# A nanobody interface with bleomycin resistance protein

The target is bleomycin resistance protein.

Target sequence: MPKLGAVTPILRIFDVAKAHEFYLGFLGFEVRFQHRFDDNAPLYTGIARDGCELHLSEHHGDGSPGSHVRVEVADIAALHRELTAKKYRYARPGLEETPWGTREVTVDDPFGNRLTFSESTPAG

Starting nanobody, numbered sequentially along the chain: EVQLVESGGGLVQPGRSLTLSCAASGFTSPPPYMGWYRQAPGKQRELVAAILFHHTKYADSVKGRFTISRDNAKNSIYLQMNSLRPEDTALYYCAAQGYYDLEPYWGQGTQVTVSS

Modelled complex:
Amino acid sequence: MPKLGAVTPILRIFDVAKAHEFYLGFLGFEVRFQHRFDDNAPLYTGIARDGCELHLSEHHGDGSPGSHVRVEVADIAALHRELTAKKYRYARPGLEETPWGTREVTVDDPFGNRLTFSESTPAG
Amino acid sequence: EVQLVESGGGLVQPGRSLTLSCAASGFTSPPPYMGWYRQAPGKQRELVAAILFHHTKYADSVKGRFTISRDNAKNSIYLQMNSLRPEDTALYYCAAQGYYDLEPYWGQGTQVTVSS
Repeated sequence: MPKLGAVTPILRIFDVAKAHEFYLGFLGFEVRFQHRFDDNAPLYTGIARDGCELHLSEHHGDGSPGSHVRVEVADIAALHRELTAKKYRYARPGLEETPWGTREVTVDDPFGNRLTFSESTPAG
Repeated sequence: EVQLVESGGGLVQPGRSLTLSCAASGFTSPPPYMGWYRQAPGKQRELVAAILFHHTKYADSVKGRFTISRDNAKNSIYLQMNSLRPEDTALYYCAAQGYYDLEPYWGQGTQVTVSS
């Protein structure tokens, strides 16, 4: 039987500088791979932070507006403090507790993609 | 270590065809980027054709005449060159870039000479 493995979302971007500001500067991802076919071609880049891996693509046809990914986090409170301290102008994430037992931080990138970082609340 | 081995170059007459091959070894997983570049004497190296994941790119000068293809099981790419012209004369290089590489690896090149 085939076994499915990890997922690498491809998120559509439209401006590399804004994508770097949000994903690298604000969210703390690092570049793992980047490529353009030539100096003026659309960028395709792989980024990661810890075990979270994403691809960002300027190529038309990659991704759709309104993509939403959920990411598990260890120590969501620390992530929330980190993001708040960075004072990124276009996102002011709150730390929310959900009725189904998680604490979550949700951010929107400049291109209509949404990321929800989530940590399960311990039972008892 | 990573190795790229090109083959298939040679001397051919204008209007004829050649197929270049490049076998990649030493990558832990199939490289997402593989492509062909060429460099004629006195000129800069230029992209000919490449594959990055699901994207394919051709130089304008070769569109309609050259076709790149890929066999992931063998980590190999091929360049079918039809309707060859003297200006296609160059040293043709294979390039490949693994998923966690910030820069590509390069082969030693195979010479293609198109002459009467």

All structures and effects on binding described here are computed, not measured.

## The binding loops around target Phe33 and Phe37

The first mutant changes binder Pro32 to Glu and Leu102 to Tyr, and its predicted binding is weaker. In the starting nanobody, Pro32 of CDR1 rests against target Phe33, while Leu102 of CDR3 grazes target Val31, Arg32 and Phe33. A carboxylate may suit that aromatic surface poorly, but the mutant cannot be placed reliably. The starting sequence remains the working design.

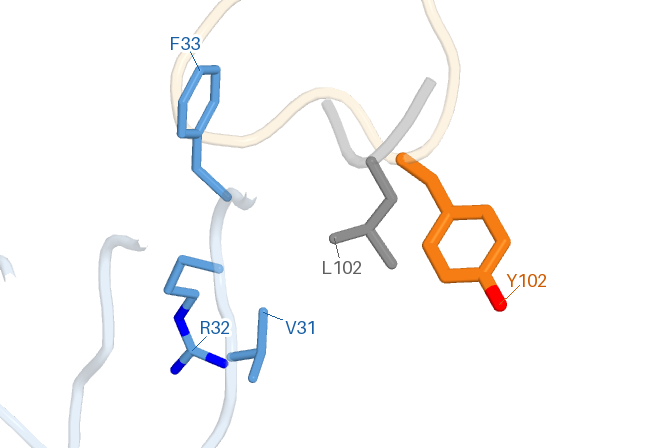
Leu102 to Tyr, overlaid on the starting pose near target Val31, Arg32 and Phe33, with the old side chain gray, the new one orange and target residues blue. Each close-up shows one of several predicted models, with close polar atoms joined by dashes; the description keeps to bonds found in a majority of the models.

Changing binder His55 to Tyr and Gln97 to Ala has a negative predicted effect. Binder His55, in CDR2, lies against target Phe37 and His59 and hydrogen-bonds to target Asp62; Gln97, in CDR3, meets target Phe33. Alanine may be too short for that contact, though no dependable pose shows this.

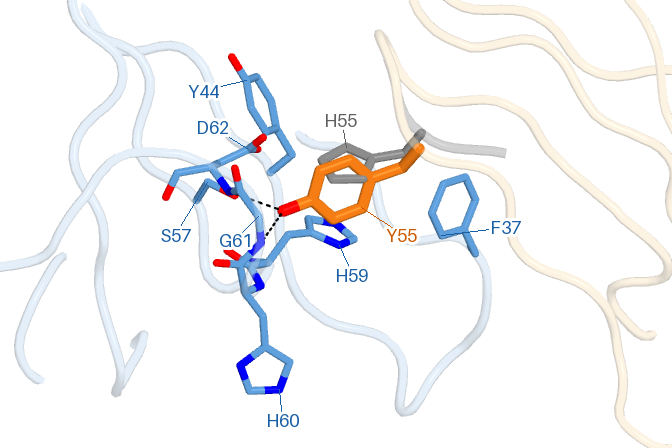
Binder His55 to Tyr, with target Phe37, Tyr44, His59 and Asp62.

With binder Leu52 to Asp and Tyr99 to Arg, predicted binding is weaker. Leu52 of CDR2 normally sits among target Phe33, His35, Phe37 and Tyr44, and Tyr99 of CDR3 hydrogen-bonds to target Glu53 and His55. The new arrangement is uncertain, but burying a charge among aromatic rings is a likely cost.

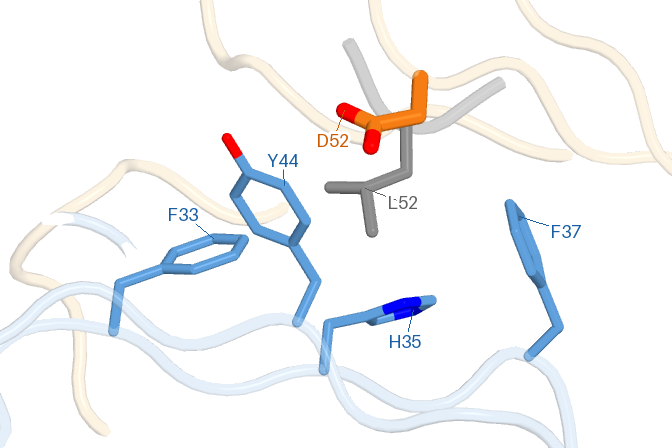
Leu52 to Asp, overlaid on the earlier pose among target Phe33, His35, Phe37 and Tyr44.

Binder Tyr33 to Thr, paired with Lys57 to Tyr, leaves predicted binding about the same. Thr33 hydrogen-bonds to target His35, replacing ring packing on target His35 and Phe37, and binder framework residue Tyr37 gains a hydrogen bond to the target Phe37 backbone. Tyr57 loses the lysine's contact with target Phe37 and its salt bridge to target Asp38. Gains and losses may cancel, and the working design stays.

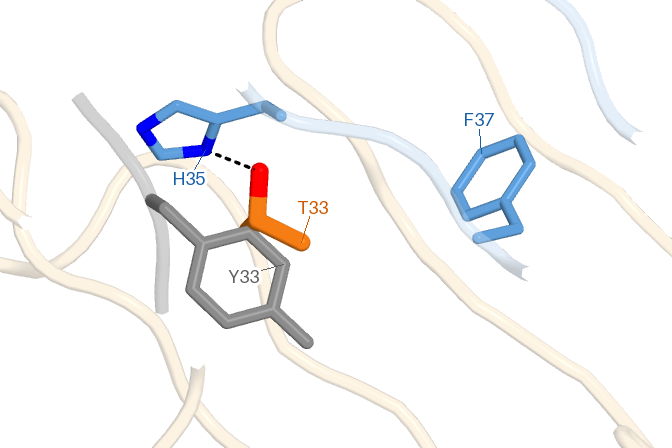
Tyr33 to Thr, beside target His35 and Phe37.

The predicted effect of binder Phe53 to Ala with Thr56 to Asp, both in CDR2, is negative. Phe53 fits against target Phe33, Tyr44 and His55, whereas Thr56 has no lasting contact. Loss of the ring is the likelier cause, although the mutant's pose is unresolved.

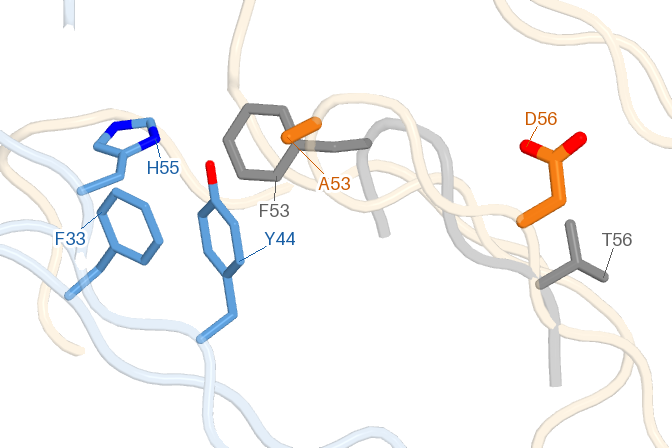
Phe53 to Ala and Thr56 to Asp, with target Phe33, Tyr44 and His55.

## Target Arg32, Glu53 and the neighbouring surface

For binder Tyr33 to Ser with Tyr99 to Asp, predicted binding is stronger. Ser33 hydrogen-bonds to target His35, and binder Tyr37 again reaches the target Phe37 backbone, perhaps because a small residue at 33 leaves room. Asp99 gives up target Glu53 and His55 for a salt bridge with target Arg32, whose backbone now hydrogen-bonds to the backbone of binder Tyr100 and Asp101. This mutant becomes the working design.

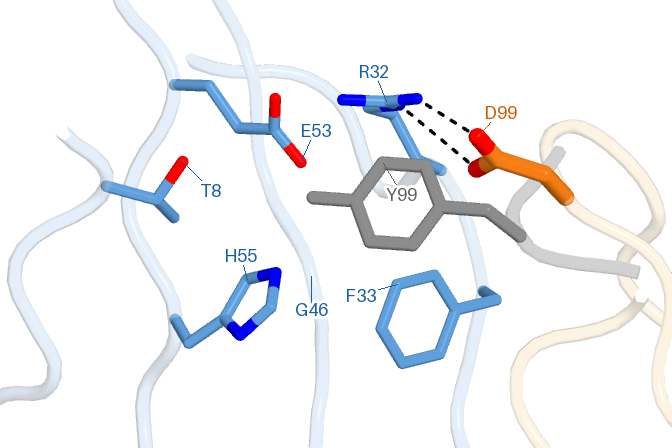
Tyr99 to Asp, near target Arg32, Glu53 and His55.

Binder Ala50 to Phe and His54 to Glu together have a strongly negative predicted effect. In the working design's CDR2, Ala50 touches target Phe37 and His54 hydrogen-bonds to target Asp62. No trustworthy pose emerges, but a phenyl ring could crowd the first site and glutamate could be repelled at the second.

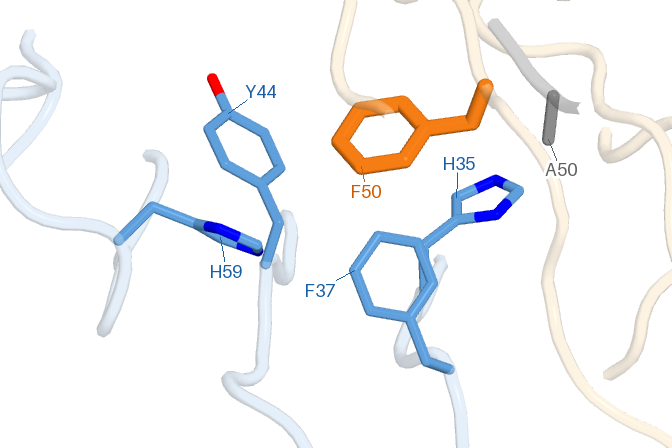
Ala50 to Phe, with target His35, Phe37, Tyr44 and His59.

The next mutant takes binder Thr56 to Ile and Asp99 to Arg, with a positive predicted effect. Arg99 trades the salt bridge to target Arg32 for one to target Glu53 and hydrogen-bonds to target Thr8. Binder Tyr100 also gains a hydrogen bond to that glutamate, while losing its backbone bond to target Arg32. Position 99 thus has partners of either charge within reach. Ile56, like threonine, makes no stable contact, so any contribution from it is unexplained. Both substitutions are kept.

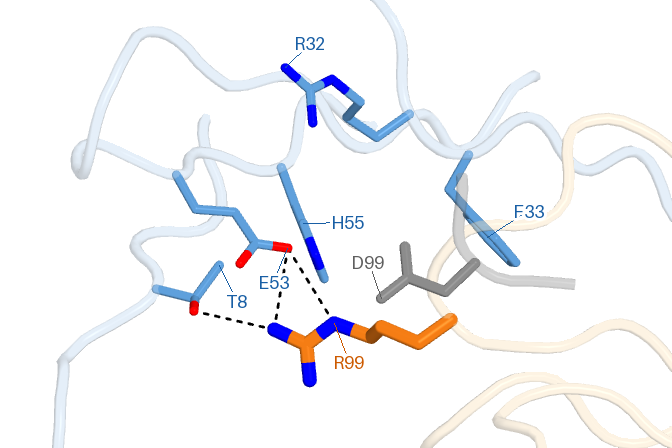
Asp99 to Arg, near target Thr8, Arg32 and Glu53.

Combining binder Pro32 to Trp, Phe53 to Tyr and Leu102 to Thr makes predicted binding much weaker. Trp32 covers target Phe33 and His55, while Tyr53 leaves target Tyr44 and His55 for Ile10, possibly displaced by the bulky indole. Thr102 loses the packing that leucine has by now established along target Val31, Arg32 and Phe33.

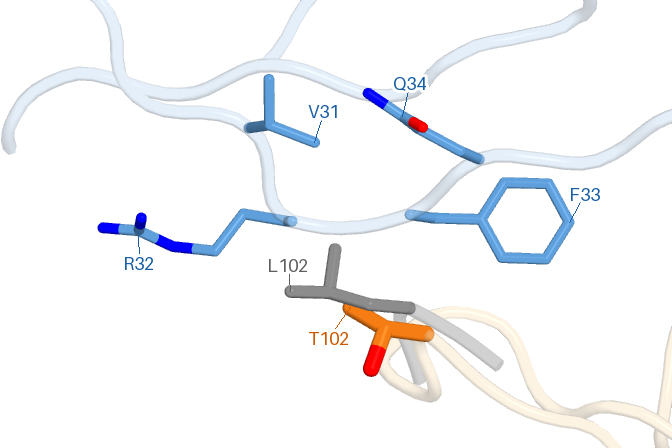
Leu102 to Thr, alongside target Val31, Arg32, Phe33 and Gln34.

When binder Arg99 to Asn, Tyr100 to Ile and Leu102 to Val are made together, the predicted effect is strongly negative. The bonds to target Glu53 disappear, and Val102 holds no steady contact. Binder Gly98 and Ile100 instead pair with the backbone of target Gln34, suggesting that CDR3 shifts along the strand to a less favorable position.

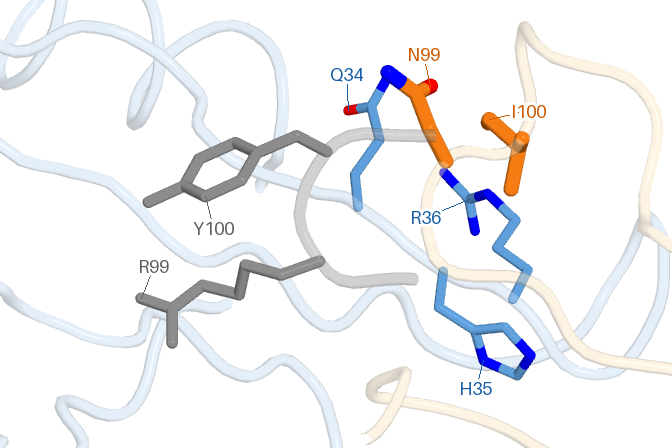
Tyr100 to Ile and Arg99 to Asn, with the old binder overlaid on the new pose near target Gln34, His35 and Arg36.

A mutant carrying binder Pro32 to Val, Arg99 to Asp and Tyr100 to Asn shows stronger predicted binding. Val32 keeps the contact with target Phe33. Asp99 restores the salt bridge to target Arg32, and binder Asp101 pairs with that residue's backbone. Asn100 only brushes the arginine and drops the tyrosine's contacts with target Glu53. Since the opposite exchange at 99 also accompanies a gain, the preferred charge may depend on its neighbours. All three substitutions enter the working design.

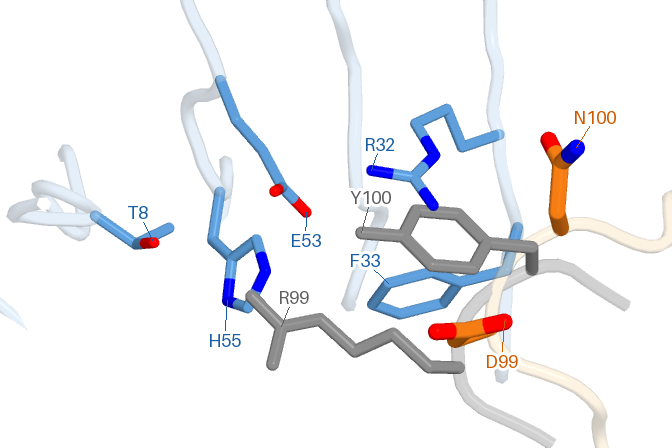
Arg99 to Asp and Tyr100 to Asn, near target Thr8, Arg32 and Glu53.

## The aromatic patch and its polar rim

Binder His55 to Tyr, Asp99 to Tyr and Asn100 to Tyr jointly weaken predicted binding. Tyr55 preserves the histidine's contacts with target Phe37, His59 and Asp62. Tyr99 hydrogen-bonds to target Glu53 and His55, and Tyr100 leans on target Arg32. The added aromatic contact may fail to repay the lost salt bridge to that arginine.

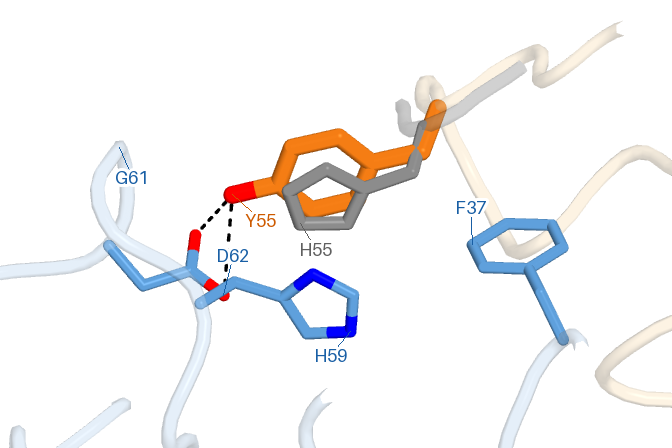
Binder His55 to Tyr, with target Phe37, His59, Gly61 and Asp62.

Predicted binding is much weaker after binder Ser33 to Tyr and Phe53 to Leu. Tyr33 lies against target His35 and Phe37, but the serine's hydrogen bond is gone, as is the one from binder Tyr37. Leu53 retains target Tyr44 while losing target Phe33 and His55, which suggests that a branched aliphatic group cannot span this patch as a ring does.

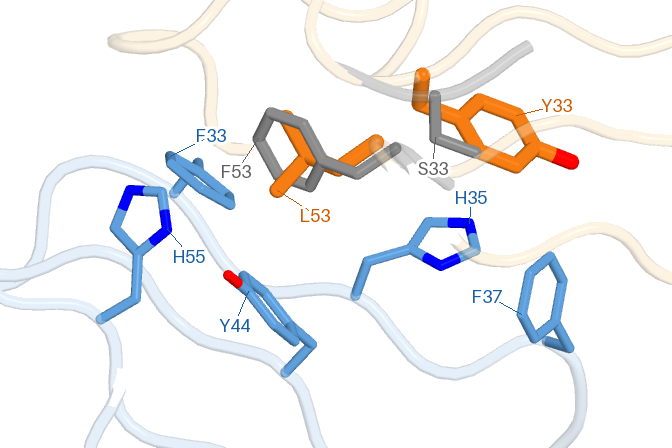
Phe53 to Leu and Ser33 to Tyr, among target Phe33, His35, Phe37, Tyr44 and His55.

The predicted effect of binder Ile51 to Gly, Phe53 to Tyr and Gly98 to Asp is negative. Tyr53 keeps the phenylalanine's partners, and binder positions 51 and 98 remain at the fringe of target Phe37 and Phe33, respectively. These contacts do not explain the decline.

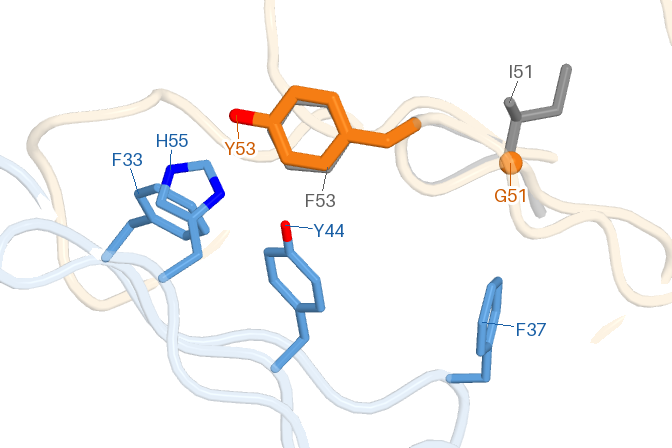
Phe53 to Tyr and Ile51 to Gly, with target Phe33, Phe37, Tyr44 and His55.

Pairing binder Phe53 to Thr with Lys57 to Tyr gives much weaker predicted binding. The substitutions remove both the ring that spans target Phe33, Tyr44 and His55 and the charge that pairs with target Asp38. Either loss could matter, and the mutant's own contacts cannot be assigned.

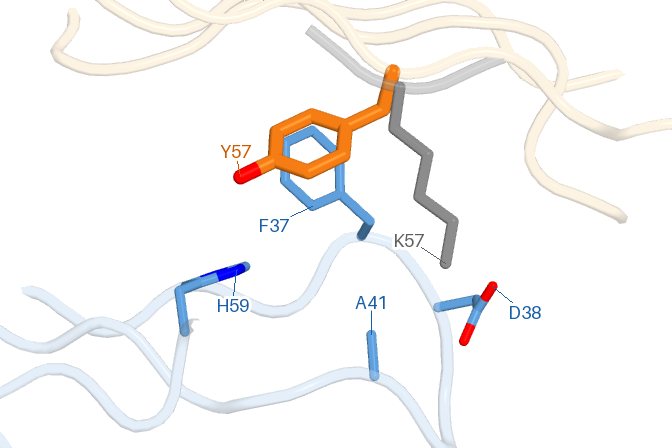
Lys57 to Tyr, overlaid on the earlier pose near target Phe37, Asp38, Ala41 and His59.

For binder Ser33 to Asn with Asn100 to Glu, the predicted effect is strongly negative. Ser33 fits closely against target His35 and hydrogen-bonds to it, while Asn100 scarcely reaches target Arg32. The larger amide may not reproduce the serine's geometry, but without a reliable pose this is conjecture.

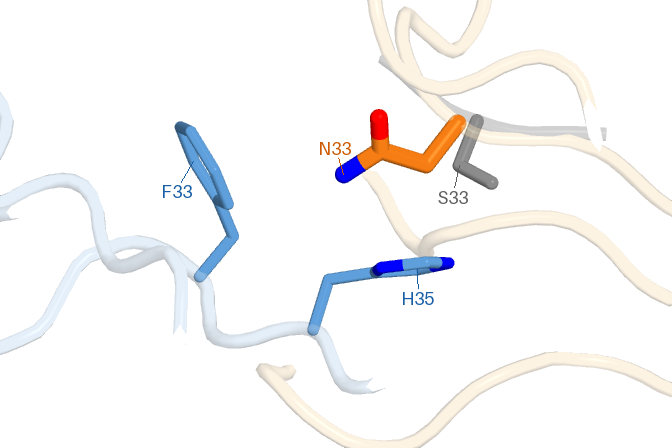
Ser33 to Asn, overlaid on the earlier pose beside target Phe33 and His35.

Changing binder Ile51 to Leu, Leu52 to Phe and Asp99 to Gln greatly weakens predicted binding. Position 51 stays peripheral. Phe52 adds target Phe33 to the leucine's partners, but binder Val32 and Ser33 lose their packing, perhaps through crowding. Neutral Gln99 cannot form the salt bridge with target Arg32, and the backbone bond from binder Asp101 goes too.

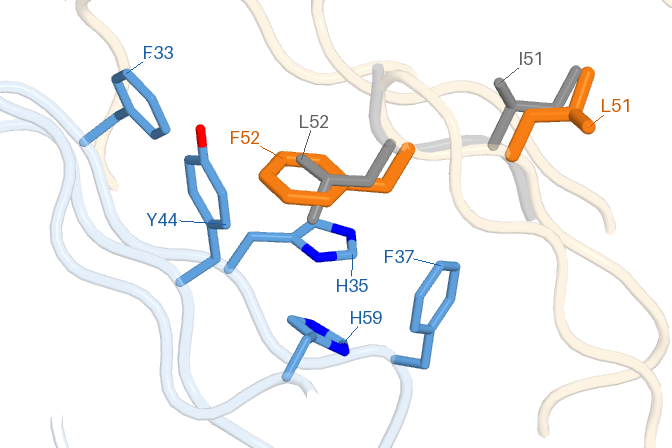
Leu52 to Phe and Ile51 to Leu, among target Phe33, His35, Phe37 and Tyr44.

Binder Val32 to Tyr with Leu52 to Pro has a large negative predicted effect. Val32 ordinarily meets target Phe33, and Leu52 nestles against target His35, Phe37 and Tyr44. Tyrosine may be too bulky and proline may distort CDR2, though the mutant's placement is too uncertain to tell.

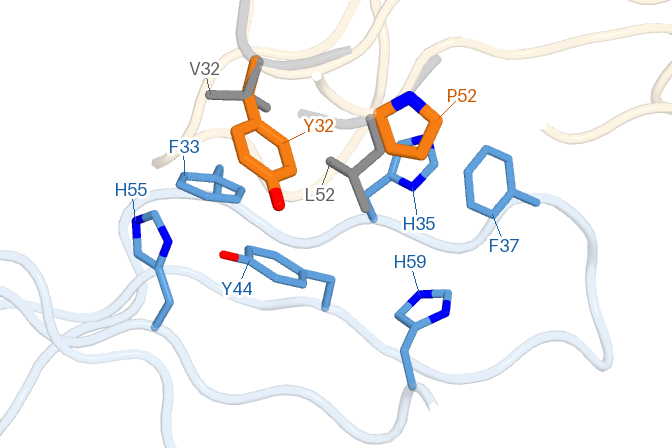
Leu52 to Pro and Val32 to Tyr, overlaid on the earlier pose with target Phe33, His35, Phe37 and Tyr44.

With binder Lys57 to Tyr and Asp99 to Arg, predicted binding is much weaker. Tyr57 still touches target Phe37 but offers target Asp38 a hydrogen bond in place of a salt bridge. Arg99 switches from target Arg32 to Glu53, and binder Tyr37 loses its bond to the target backbone. Each substitution is tolerated in an earlier mutant, so the cost probably depends on the surrounding sequence.

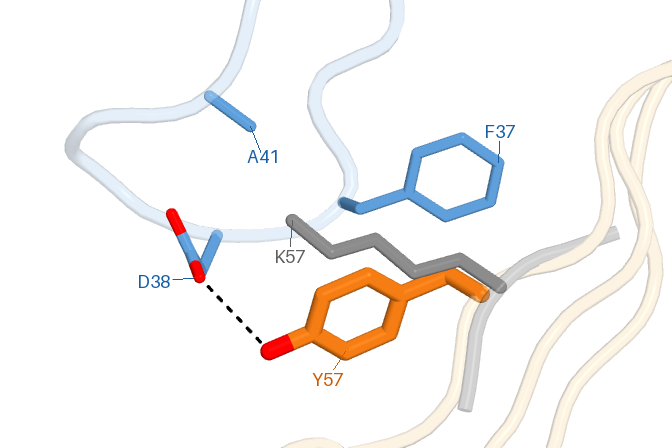
Lys57 to Tyr, near target Phe37, Asp38 and Ala41.

## The interface as a whole

The best design in the series carries binder Pro32 to Val, Tyr33 to Ser, Thr56 to Ile, Tyr99 to Asp and Tyr100 to Asn. Its predicted binding is much stronger than that of the starting nanobody, and its interface is modelled with confidence.

Final sequence: EVQLVESGGGLVQPGRSLTLSCAASGFTSPPVSMGWYRQAPGKQRELVAAILFHHIKYADSVKGRFTISRDNAKNSIYLQMNSLRPEDTALYYCAAQGDNDLEPYWGQGTQVTVSS

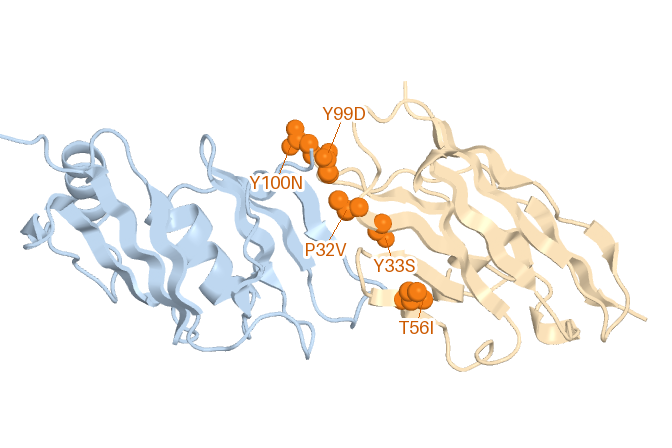
The whole final complex, with the target pale blue, the binder pale orange and side chains that differ from the start as orange spheres.

The predictions favor a closely fitted hydrophobic CDR2 on the target's aromatic patch: binder Ala50 against target Phe37, Leu52 among target His35, Phe37 and Tyr44, and Phe53 across target Phe33, Tyr44 and His55. At the rim, they favor binder His54 and His55 as hydrogen-bond partners for target Asp62, and Lys57 opposite target Asp38.

In CDR1, the preference is for a compact nonpolar residue at 32 and a small hydroxyl-bearing one at 33, which bonds to target His35 and appears to let binder Tyr37 reach the target backbone. In CDR3, the favored arrangement joins Asp99 and the Asp101 backbone to target Arg32, with Leu102 against target Val31. Arginine at 99 can use target Glu53 instead, but is favored only in some settings.

Because every mutant combines substitutions, these assignments remain inferences. Within that limit, the predictions argue against bulky rings at binder positions 32 and 50, against charge, proline or extra bulk at 52, against shrinking or hydroxylating Phe53, and against an acid at 54 or a neutral residue at 99.